Reading a binder interface on a halobacterial methyltransferase, step by step

The target is a type 11 methyltransferase from Halobacteria, shown here as a sequence that may be one domain of the protein.

Target sequence: MHEFYQKKGVPENVDLVTSDVADLPFDDGAIDAAFSTMTYHEFASDESLAEIRRVLAADGRLVIVDWAATGTGENGPPVDERYSADEAVEALRDAGFTIEHEAVRPETFLLIATLE

Starting binder, a 70-residue minibinder: GIIYIKDGKILFQSYGYPTDNPKTIRKIRQAFDDVLPYIIEAAKKKGVPIKDILEDLYLGPDLEYLRRNR

This is the structural model for those sequences.
Amino acid sequence: MHEFYQKKGVPENVDLVTSDVADLPFDDGAIDAAFSTMTYHEFASDESLAEIRRVLAADGRLVIVDWAATGTGENGPPVDERYSADEAVEALRDAGFTIEHEAVRPETFLLIATLE
Amino acid sequence: GIIYIKDGKILFQSYGYPTDNPKTIRKIRQAFDDVLPYIIEAAKKKGVPIKDILEDLYLGPDLEYLRRNR
């Protein structure tokens, strides 16, 4: 993925972030919103969620869509590499997020989380 | 990948590897469509220009990989 963007270039008004999610190059409260699509299972950890919470503005929103462990695994990553929506909700709450919305599809889940 | 909105800019962090499976790409596109209204809402509130480039950010690597590998 990273090599694709280095070769093709990125659109104007888009910058690349290459840090670990557990060590983001942003100040406290600097991020207005974060949207994770099909990636949560790659970075999920107490450290990553704490870091996202640290950088997110007080009125900011974290939106997560990822493959669901309740799915079949026929397409996408193997089921044992996934999280269930319930596991993600628990991890987000443990990190201090409030869950504003949850939707579960057969192979994916959507979560919307805020700091309040 | 992960999109961050910060001070009138879009920041992008890529993860994972591309797929050339059309059924998997369809599910990724559905997930992107689920998230897209929230991205648009946040971008408008912060005055960030929205262009068709968001699809290229999320799906570009997979669509290119599919094209090359059939």

Every structure and every outcome below comes from a computed prediction; nothing has been measured at the bench.

Does K27L disrupt the binder's association with the target? Lys27 sits on the binder's first helix, where it lies against the target's Trp67. No: association is predicted to be promoted, and K27L is carried forward. Leu27 still rests on Trp67 and now also reaches the target's Glu107. A likely reason is that a greasy side chain suits the broad aromatic face of Trp67 better than a charged one does.

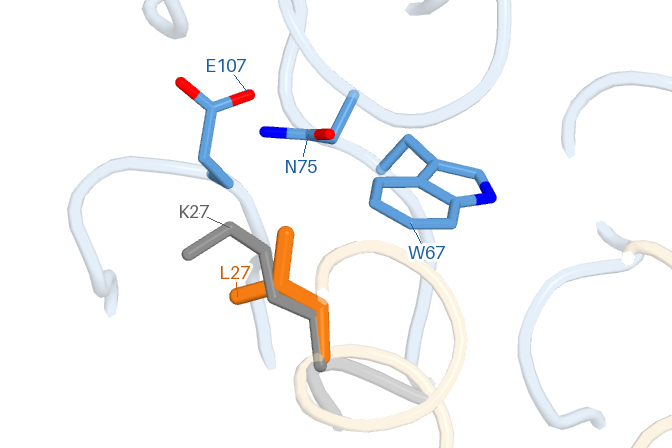
K27L in close-up, with the old side chain gray, the new one orange and the target's Trp67, Asn75 and Glu107 blue. Here and below, any dashes link polar atoms that lie close in one sampled model; the text counts only contacts that most of the models share.

How should the Y15F variant be ranked against the best design so far? Tyr15, in a loop of the binder, touches the target's Val21, Thr39 and Glu42. The prediction puts it level with the reference, so Tyr15 stays. Phe15 keeps all three neighbors and adds the target's Phe43, while the binder's Ile2 loses its touch on Thr39. The substitution removes only a hydroxyl, which probably matters little here.

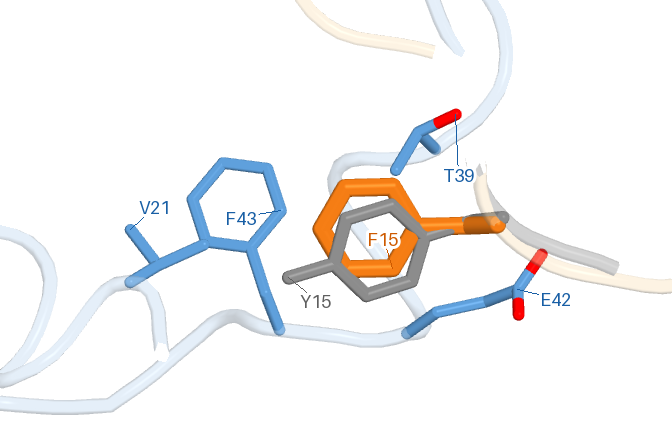
Y15F in close-up, with the target's Val21, Thr39, Glu42 and Phe43.

True or false: I10W, L11P and L57H together strengthen binding to the target. Ile10 and Leu11 lie on the binder's second strand. Ile10 shares backbone-to-backbone hydrogen bonds with the target's Asn13 and Asp15 and rests on Val14; Leu11 touches Asp15 and Phe26. Leu57, on the second helix, contacts Val14 and hydrogen-bonds through its backbone to Tyr5 of the target. False; binding is predicted to get weaker, and the trio is dropped. None of the new residues holds a lasting contact, the binder shifts, and the first strand loses its backbone pairing with Thr37. Proline lacks the backbone N-H that strand pairing uses, which may contribute, but the three substitutions cannot be separated.

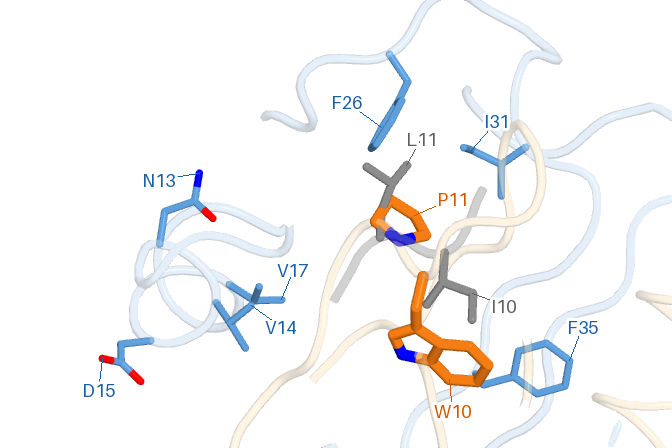
I10W and L11P in close-up, with the target's Asn13, Val14, Asp15, Val17, Phe26, Ile31 and Phe35.

Does the set G1Q, I5N and D62F disrupt association? Gly1 and Ile5 belong to the binder's first strand. Gly1 bonds through its backbone to the target's Thr37 and Thr39; Ile5 pairs with Asp32 and Ala33 and packs against both. Asp62, on the third helix, only grazes Met1. No: association is predicted to be promoted, and all three substitutions are carried forward. The binder settles in a new position, where its Ile2 pairs with the target's Val17 and its Tyr4 with Asp15. The new side chains themselves do little: Gln1 grazes Val17, Asn5 grazes Asn13 and Val14, and Phe62 has no stable partner. The gain may therefore come from the new placement, and no single substitution can claim it.

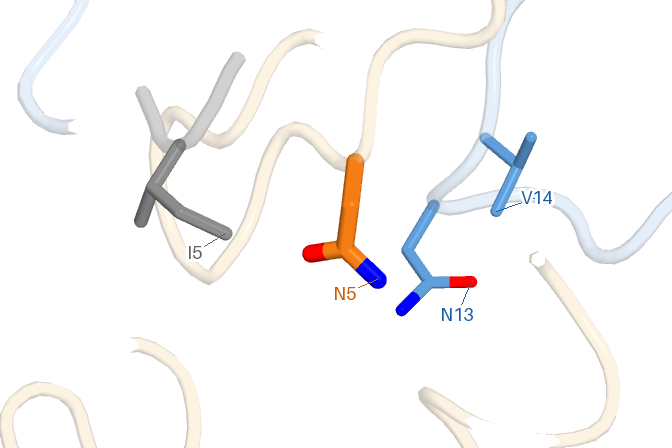
I5N in close-up, the old binder laid onto the new pose, with the target's Asn13 and Val14.

How should a variant with T24Y, E41Q and A42K be ranked? All three positions are on the binder's first helix. Thr24 touches the target's Trp67 and hydrogen-bonds through its side chain to the backbone of Gly76, Glu41 forms a salt bridge with Arg61, and Ala42 sits against Phe35. The variant is predicted to fall far below the reference, and none of it is kept. The model no longer settles on a trustworthy placement, so there are no new contacts to read. Losing the charge that faces Arg61 could hurt, but the blame cannot be divided among the three.

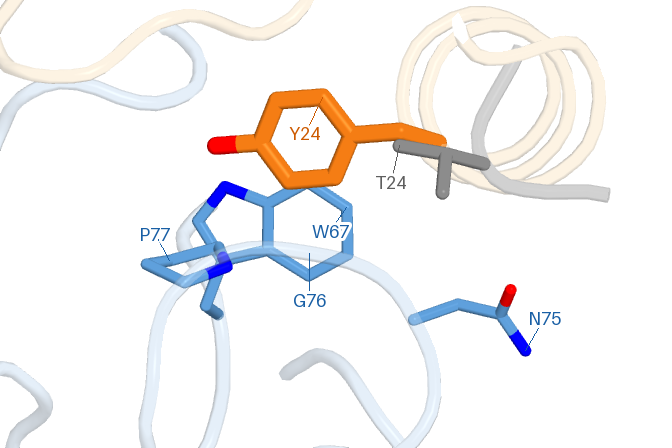
T24Y in close-up, the variant laid onto the earlier design's pose, with the target's Trp67, Asn75, Gly76 and Pro77.

True or false: I2Q, Y17I and D34Y together strengthen binding. On the first strand, Ile2 pairs with the target's Val17 and packs against it. Tyr17, in a loop, lies on Trp67, Gly76 and Pro77, and its side chain hydrogen-bonds to the backbone of Gly76. Asp34, on the first helix, forms a salt bridge with Arg105. False; binding is predicted to become much weaker, and the best design so far stands. Again no dependable placement emerges. Greasy, polar and charged contacts are all altered at once, so this step cannot say which one matters.

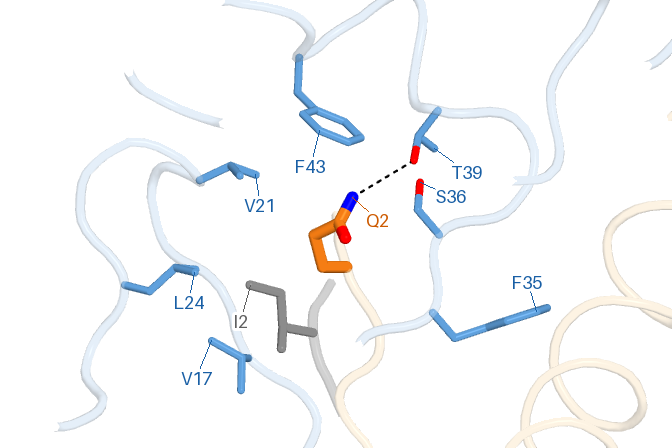
I2Q in close-up, with the target's Val17, Val21, Leu24, Phe35, Ser36, Thr39 and Phe43.

Does E64F disrupt association? Glu64 is on the binder's third helix and has no lasting contact with the target. Yes: association is predicted to be severely disrupted, and Glu64 remains. The binder moves so that Phe64 pairs with and packs on the target's Phe35, while the binder's Phe62 does the same with Thr37. In exchange, Lys6 loses its salt bridge with Asp15, Asp7 its hydrogen bond to Asn13, and Tyr4 its contact with Ile31. An extra greasy ring may favor a competing, poorer arrangement.

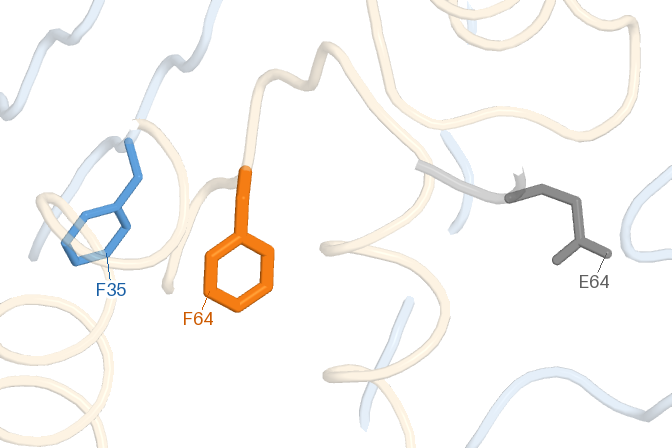
E64F in close-up, the old binder laid onto the new pose, with the target's Phe35.

How should Y4L be ranked against the best design so far? Tyr4, on the first strand, pairs through its backbone with the target's Asp15 and lays its side chain on Phe26 and Ile31. It is predicted to rank below the reference, so Tyr4 is retained. Leu4 keeps the backbone pairing but loses both side-chain neighbors. Leucine is smaller and has no aromatic ring, which probably leaves this greasy patch less well covered.

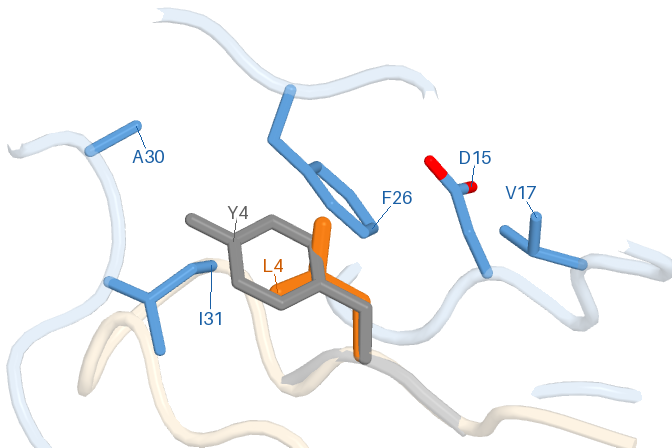
Y4L in close-up, with the target's Asp15, Val17, Phe26, Ala30 and Ile31.

True or false: K23Y strengthens binding. Lys23, on the first helix, rests against the target's Asn75. False; binding is predicted to be essentially unchanged, and Lys23 stays. Tyr23 makes only fleeting contact with Asn75, which suggests that the original contact is worth little.

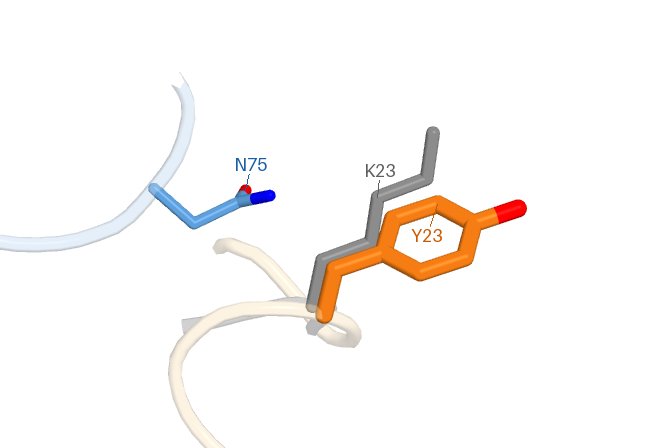
K23Y in close-up, with the target's Asn75.

Does the combination Y17L, D34V and E64Q disrupt association? In the reference, Tyr17 covers the target's Trp67, Gly76 and Pro77 and bonds to the backbone of Gly76, Asp34 holds its salt bridge with Arg105, and Glu64 has no steady partner. Yes: association is predicted to be badly disrupted, and the set is discarded. Leu17 brushes Met1 instead, Val34 touches Leu110, and Gln64 still contacts nothing; the binder's Gln30 also leaves Arg105. Valine cannot answer the positive charge of Arg105, a plausible part of the loss, though the three changes came together.

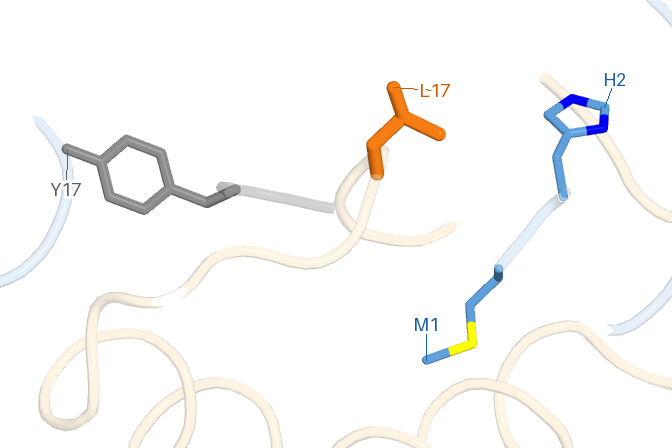
Y17L in close-up, the old binder laid onto the new pose, with the target's Met1 and His2.

How should K6Y be ranked? Lys6 sits in the loop after the first strand. Its side chain forms a salt bridge with the target's Asp15 and a hydrogen bond to the backbone of Glu12, and its own backbone pairs with Asn13. The prediction places K6Y far below the reference, and Lys6 is kept. Tyr6 touches Val14 instead, and the pairing with Val17 passes from the binder's Ile2 to Ile3. Tyrosine carries no positive charge to hold Asp15, which may let the strand slip.

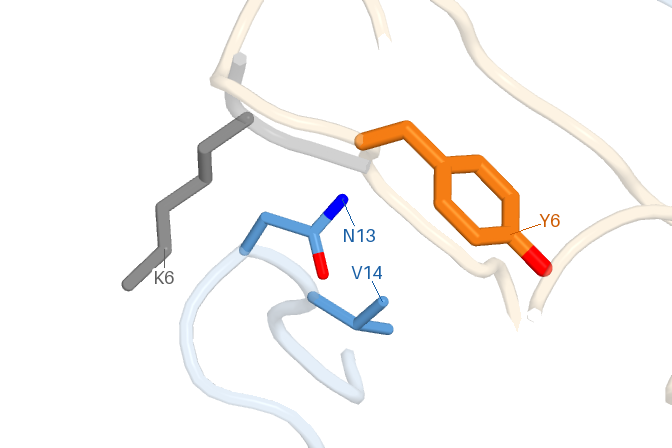
K6Y in close-up, the old binder laid onto the new pose, with the target's Asn13 and Val14.

True or false: Y17E strengthens binding. This tests alone the loop position where Tyr17 meets the target's Trp67, Gly76 and Pro77. False; binding is predicted to be essentially unchanged, and Tyr17 stays in the best design so far. Glu17 has no lasting contact at all, so the tyrosine's contacts, numerous as they look, seem to add little.

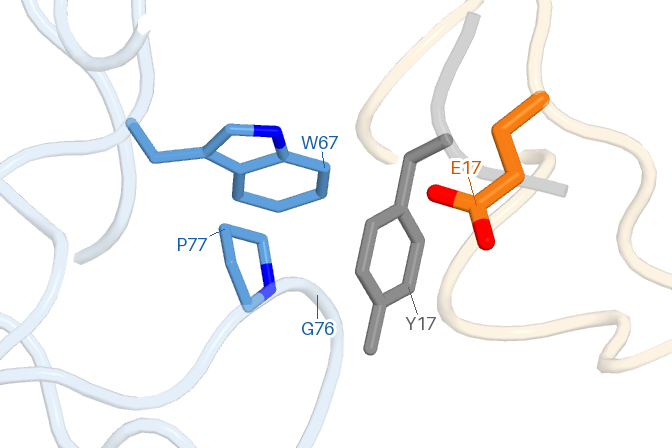
Y17E in close-up, with the target's Trp67, Gly76 and Pro77.

Does K6Q disrupt association? Here Lys6, with its salt bridge to the target's Asp15, gives way to a side chain that is polar but uncharged. Yes: association is predicted to be weakened, and Lys6 stays. Gln6 preserves the hydrogen bond to the backbone of Glu12 and the pairing with Asn13, and it hydrogen-bonds to Asp15. What is missing is the opposite charge, the likeliest reason for the loss.

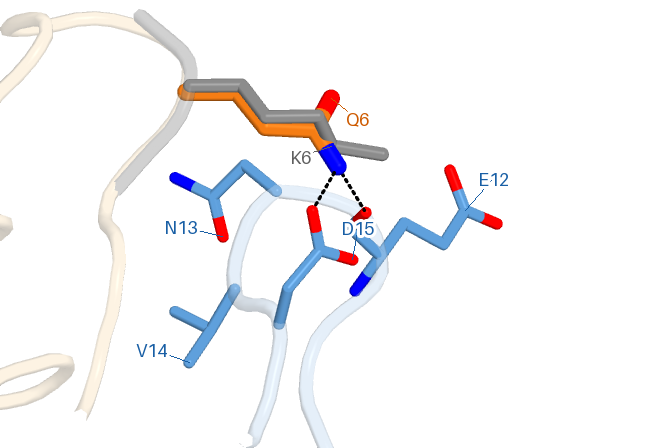
K6Q in close-up, with the target's Glu12, Asn13, Val14 and Asp15.

How should a variant with Y4Q, F12L and K23Y be ranked? Tyr4 covers the target's Phe26 and Ile31, Phe12 on the second strand packs on Phe35 and Thr37, and Lys23 rests on Asn75. Far below the reference, according to the prediction; nothing is carried forward. Gln4 keeps its backbone pairing and Phe26 but loses Ile31, Leu12 loses Thr37, and Tyr23 just brushes Asn75. Since K23Y alone changes little, the loss more likely lies with the other two, both of which give up an aromatic ring, or with the combination.

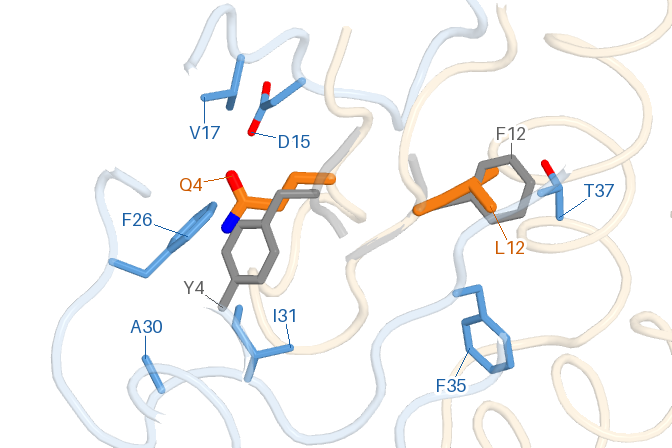
Y4Q and F12L in close-up, with the target's Asp15, Val17, Phe26, Ala30, Ile31, Phe35 and Thr37.

True or false: D34Y, now on its own, strengthens binding. Asp34 holds the salt bridge with the target's Arg105 from the first helix. False; binding is predicted to get weaker, and Asp34 remains. Tyr34 still lies against Arg105, but the salt bridge is gone and the binder's Gln30 no longer touches that arginine. Contact without a negative charge appears to be a poor substitute.

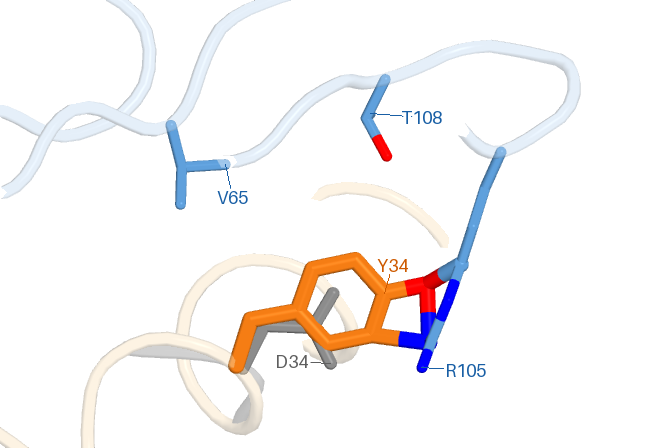
D34Y in close-up, with the target's Val65, Arg105 and Thr108.

Does Q13F disrupt association? Gln13, on the second strand, pairs through its backbone with the target's Phe35 and Thr37, hydrogen-bonds to Ser36 and touches Phe43. No: association is predicted to be unaffected, and Gln13 stays. Phe13 keeps the backbone pairing and reaches Val21, Leu24, Ser36, Phe43 and Ile52. The added greasy contact may simply offset the lost hydrogen bond.

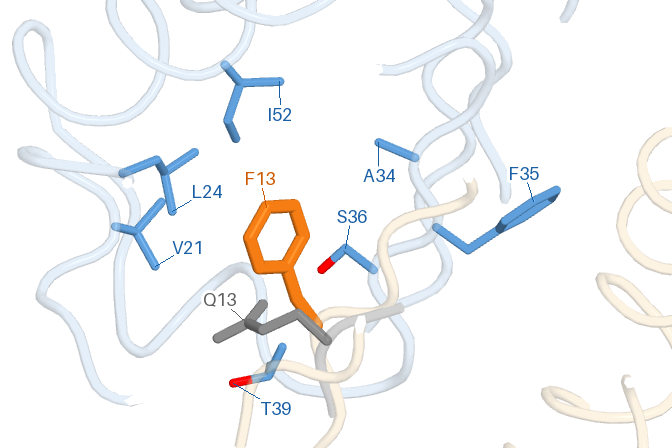
Q13F in close-up, with the target's Val21, Leu24, Ala34, Phe35, Ser36, Thr39 and Ile52.

How should a variant with K6F, K23E and F62D be ranked? Lys6 anchors to the target's Glu12, Asn13 and Asp15, Lys23 rests on Asn75, and Phe62 has no stable partner. It is predicted to rank below the reference, so all three are set aside. Phe6 moves onto Val14, Glu23 stays on Asn75, and Asp62 touches nothing lasting. The pairing with Val17 again passes from Ile2 to Ile3. Loss of the lysine's charge is a reasonable suspect, though this set does not isolate it.

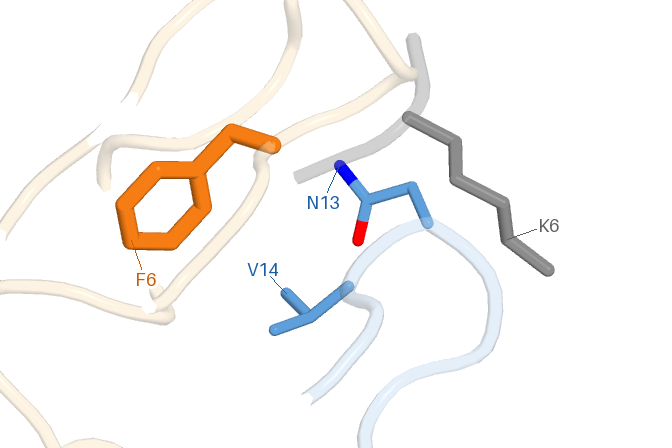
K6F in close-up, the old binder laid onto the new pose, with the target's Asn13 and Val14.

True or false: E64D strengthens binding. Glu64, on the third helix, has no steady contact with the target. False; binding is predicted to be essentially unchanged, and Glu64 stays. Asp64 has no steady contact either. It keeps the same charge on a slightly shorter side chain, so little change is unsurprising.

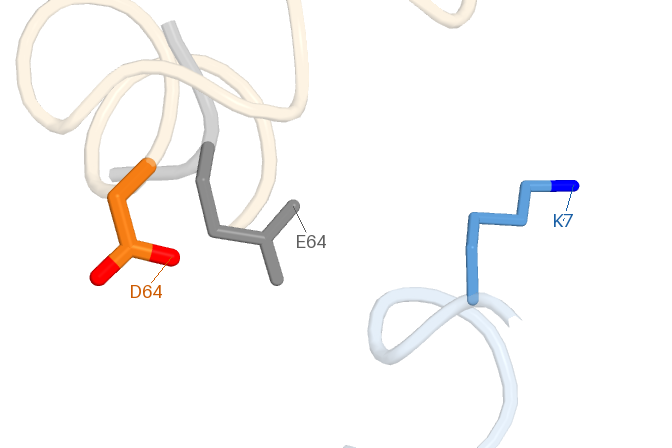
E64D in close-up, with the target's Lys7.

Does D7Y disrupt association? Asp7, in the loop beside Lys6, hydrogen-bonds to the target's Asn13 and packs against it. Yes: association is predicted to be weakened, and Asp7 stays. Tyr7 still packs on Asn13 but without the hydrogen bond, and the binder's Lys6 loses its packing on Asp15, though Tyr4 gains a touch there. The lost polar contact is the simplest explanation.

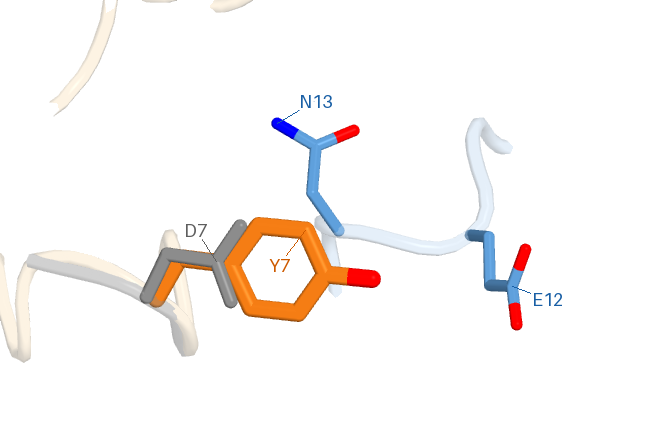
D7Y in close-up, with the target's Glu12 and Asn13.

The best design overall is therefore the starting binder with K27L, G1Q, I5N and D62F, predicted to bind better than the start.

Final design: QIIYNKDGKILFQSYGYPTDNPKTIRLIRQAFDDVLPYIIEAAKKKGVPIKDILEDLYLGPFLEYLRRNR

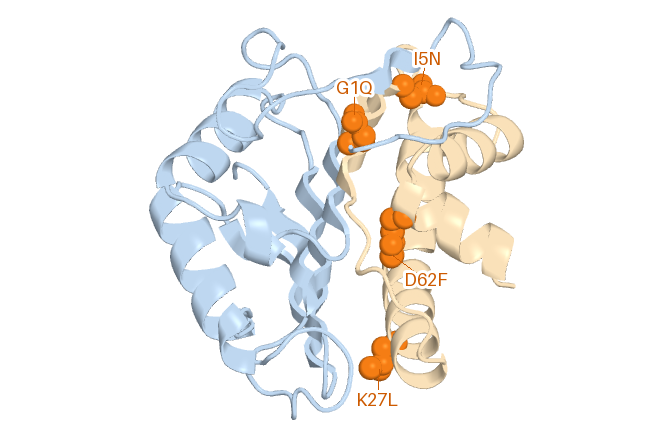
The whole final complex, with the target pale blue, the binder pale orange and the side chains that differ from the start shown as orange spheres.

What does this target want from a binder? The predictions favor two strands laid along its exposed strand edges. In the final pose, the binder's first strand pairs with the target's Val17 and Asp15, and its second with the stretch from Asp32 to Thr37. In the starting pose these partners are the other way round, so the same fold can dock in more than one way.

At position 6 the predictions favor a positive charge facing the target's Asp15: glutamine alone falls short, tyrosine alone does far worse, and phenylalanine loses in company. At position 7 they favor a small polar side chain that can bond to Asn13, with tyrosine the only alternative tried. Position 34 wants a negative charge for Arg105; tyrosine alone loses, and valine loses as part of a set. Position 4 wants a tyrosine over Phe26 and Ile31, since leucine alone is worse and glutamine fares badly in a set. Position 27 favors a greasy side chain against Trp67.

Other positions look forgiving. Phenylalanine is tolerated at 13 and 15, tyrosine at 23 and glutamate at 17, each on its own, so a visible contact is not always a valuable one. Position 64 accepts either acidic residue, but a large aromatic there is best avoided, because it may draw the binder into a poorer pose. Positions 2, 10, 11, 12, 24, 41, 42 and 57 changed only in losing sets, so their separate worth remains open; keeping them as they are is the cautious choice.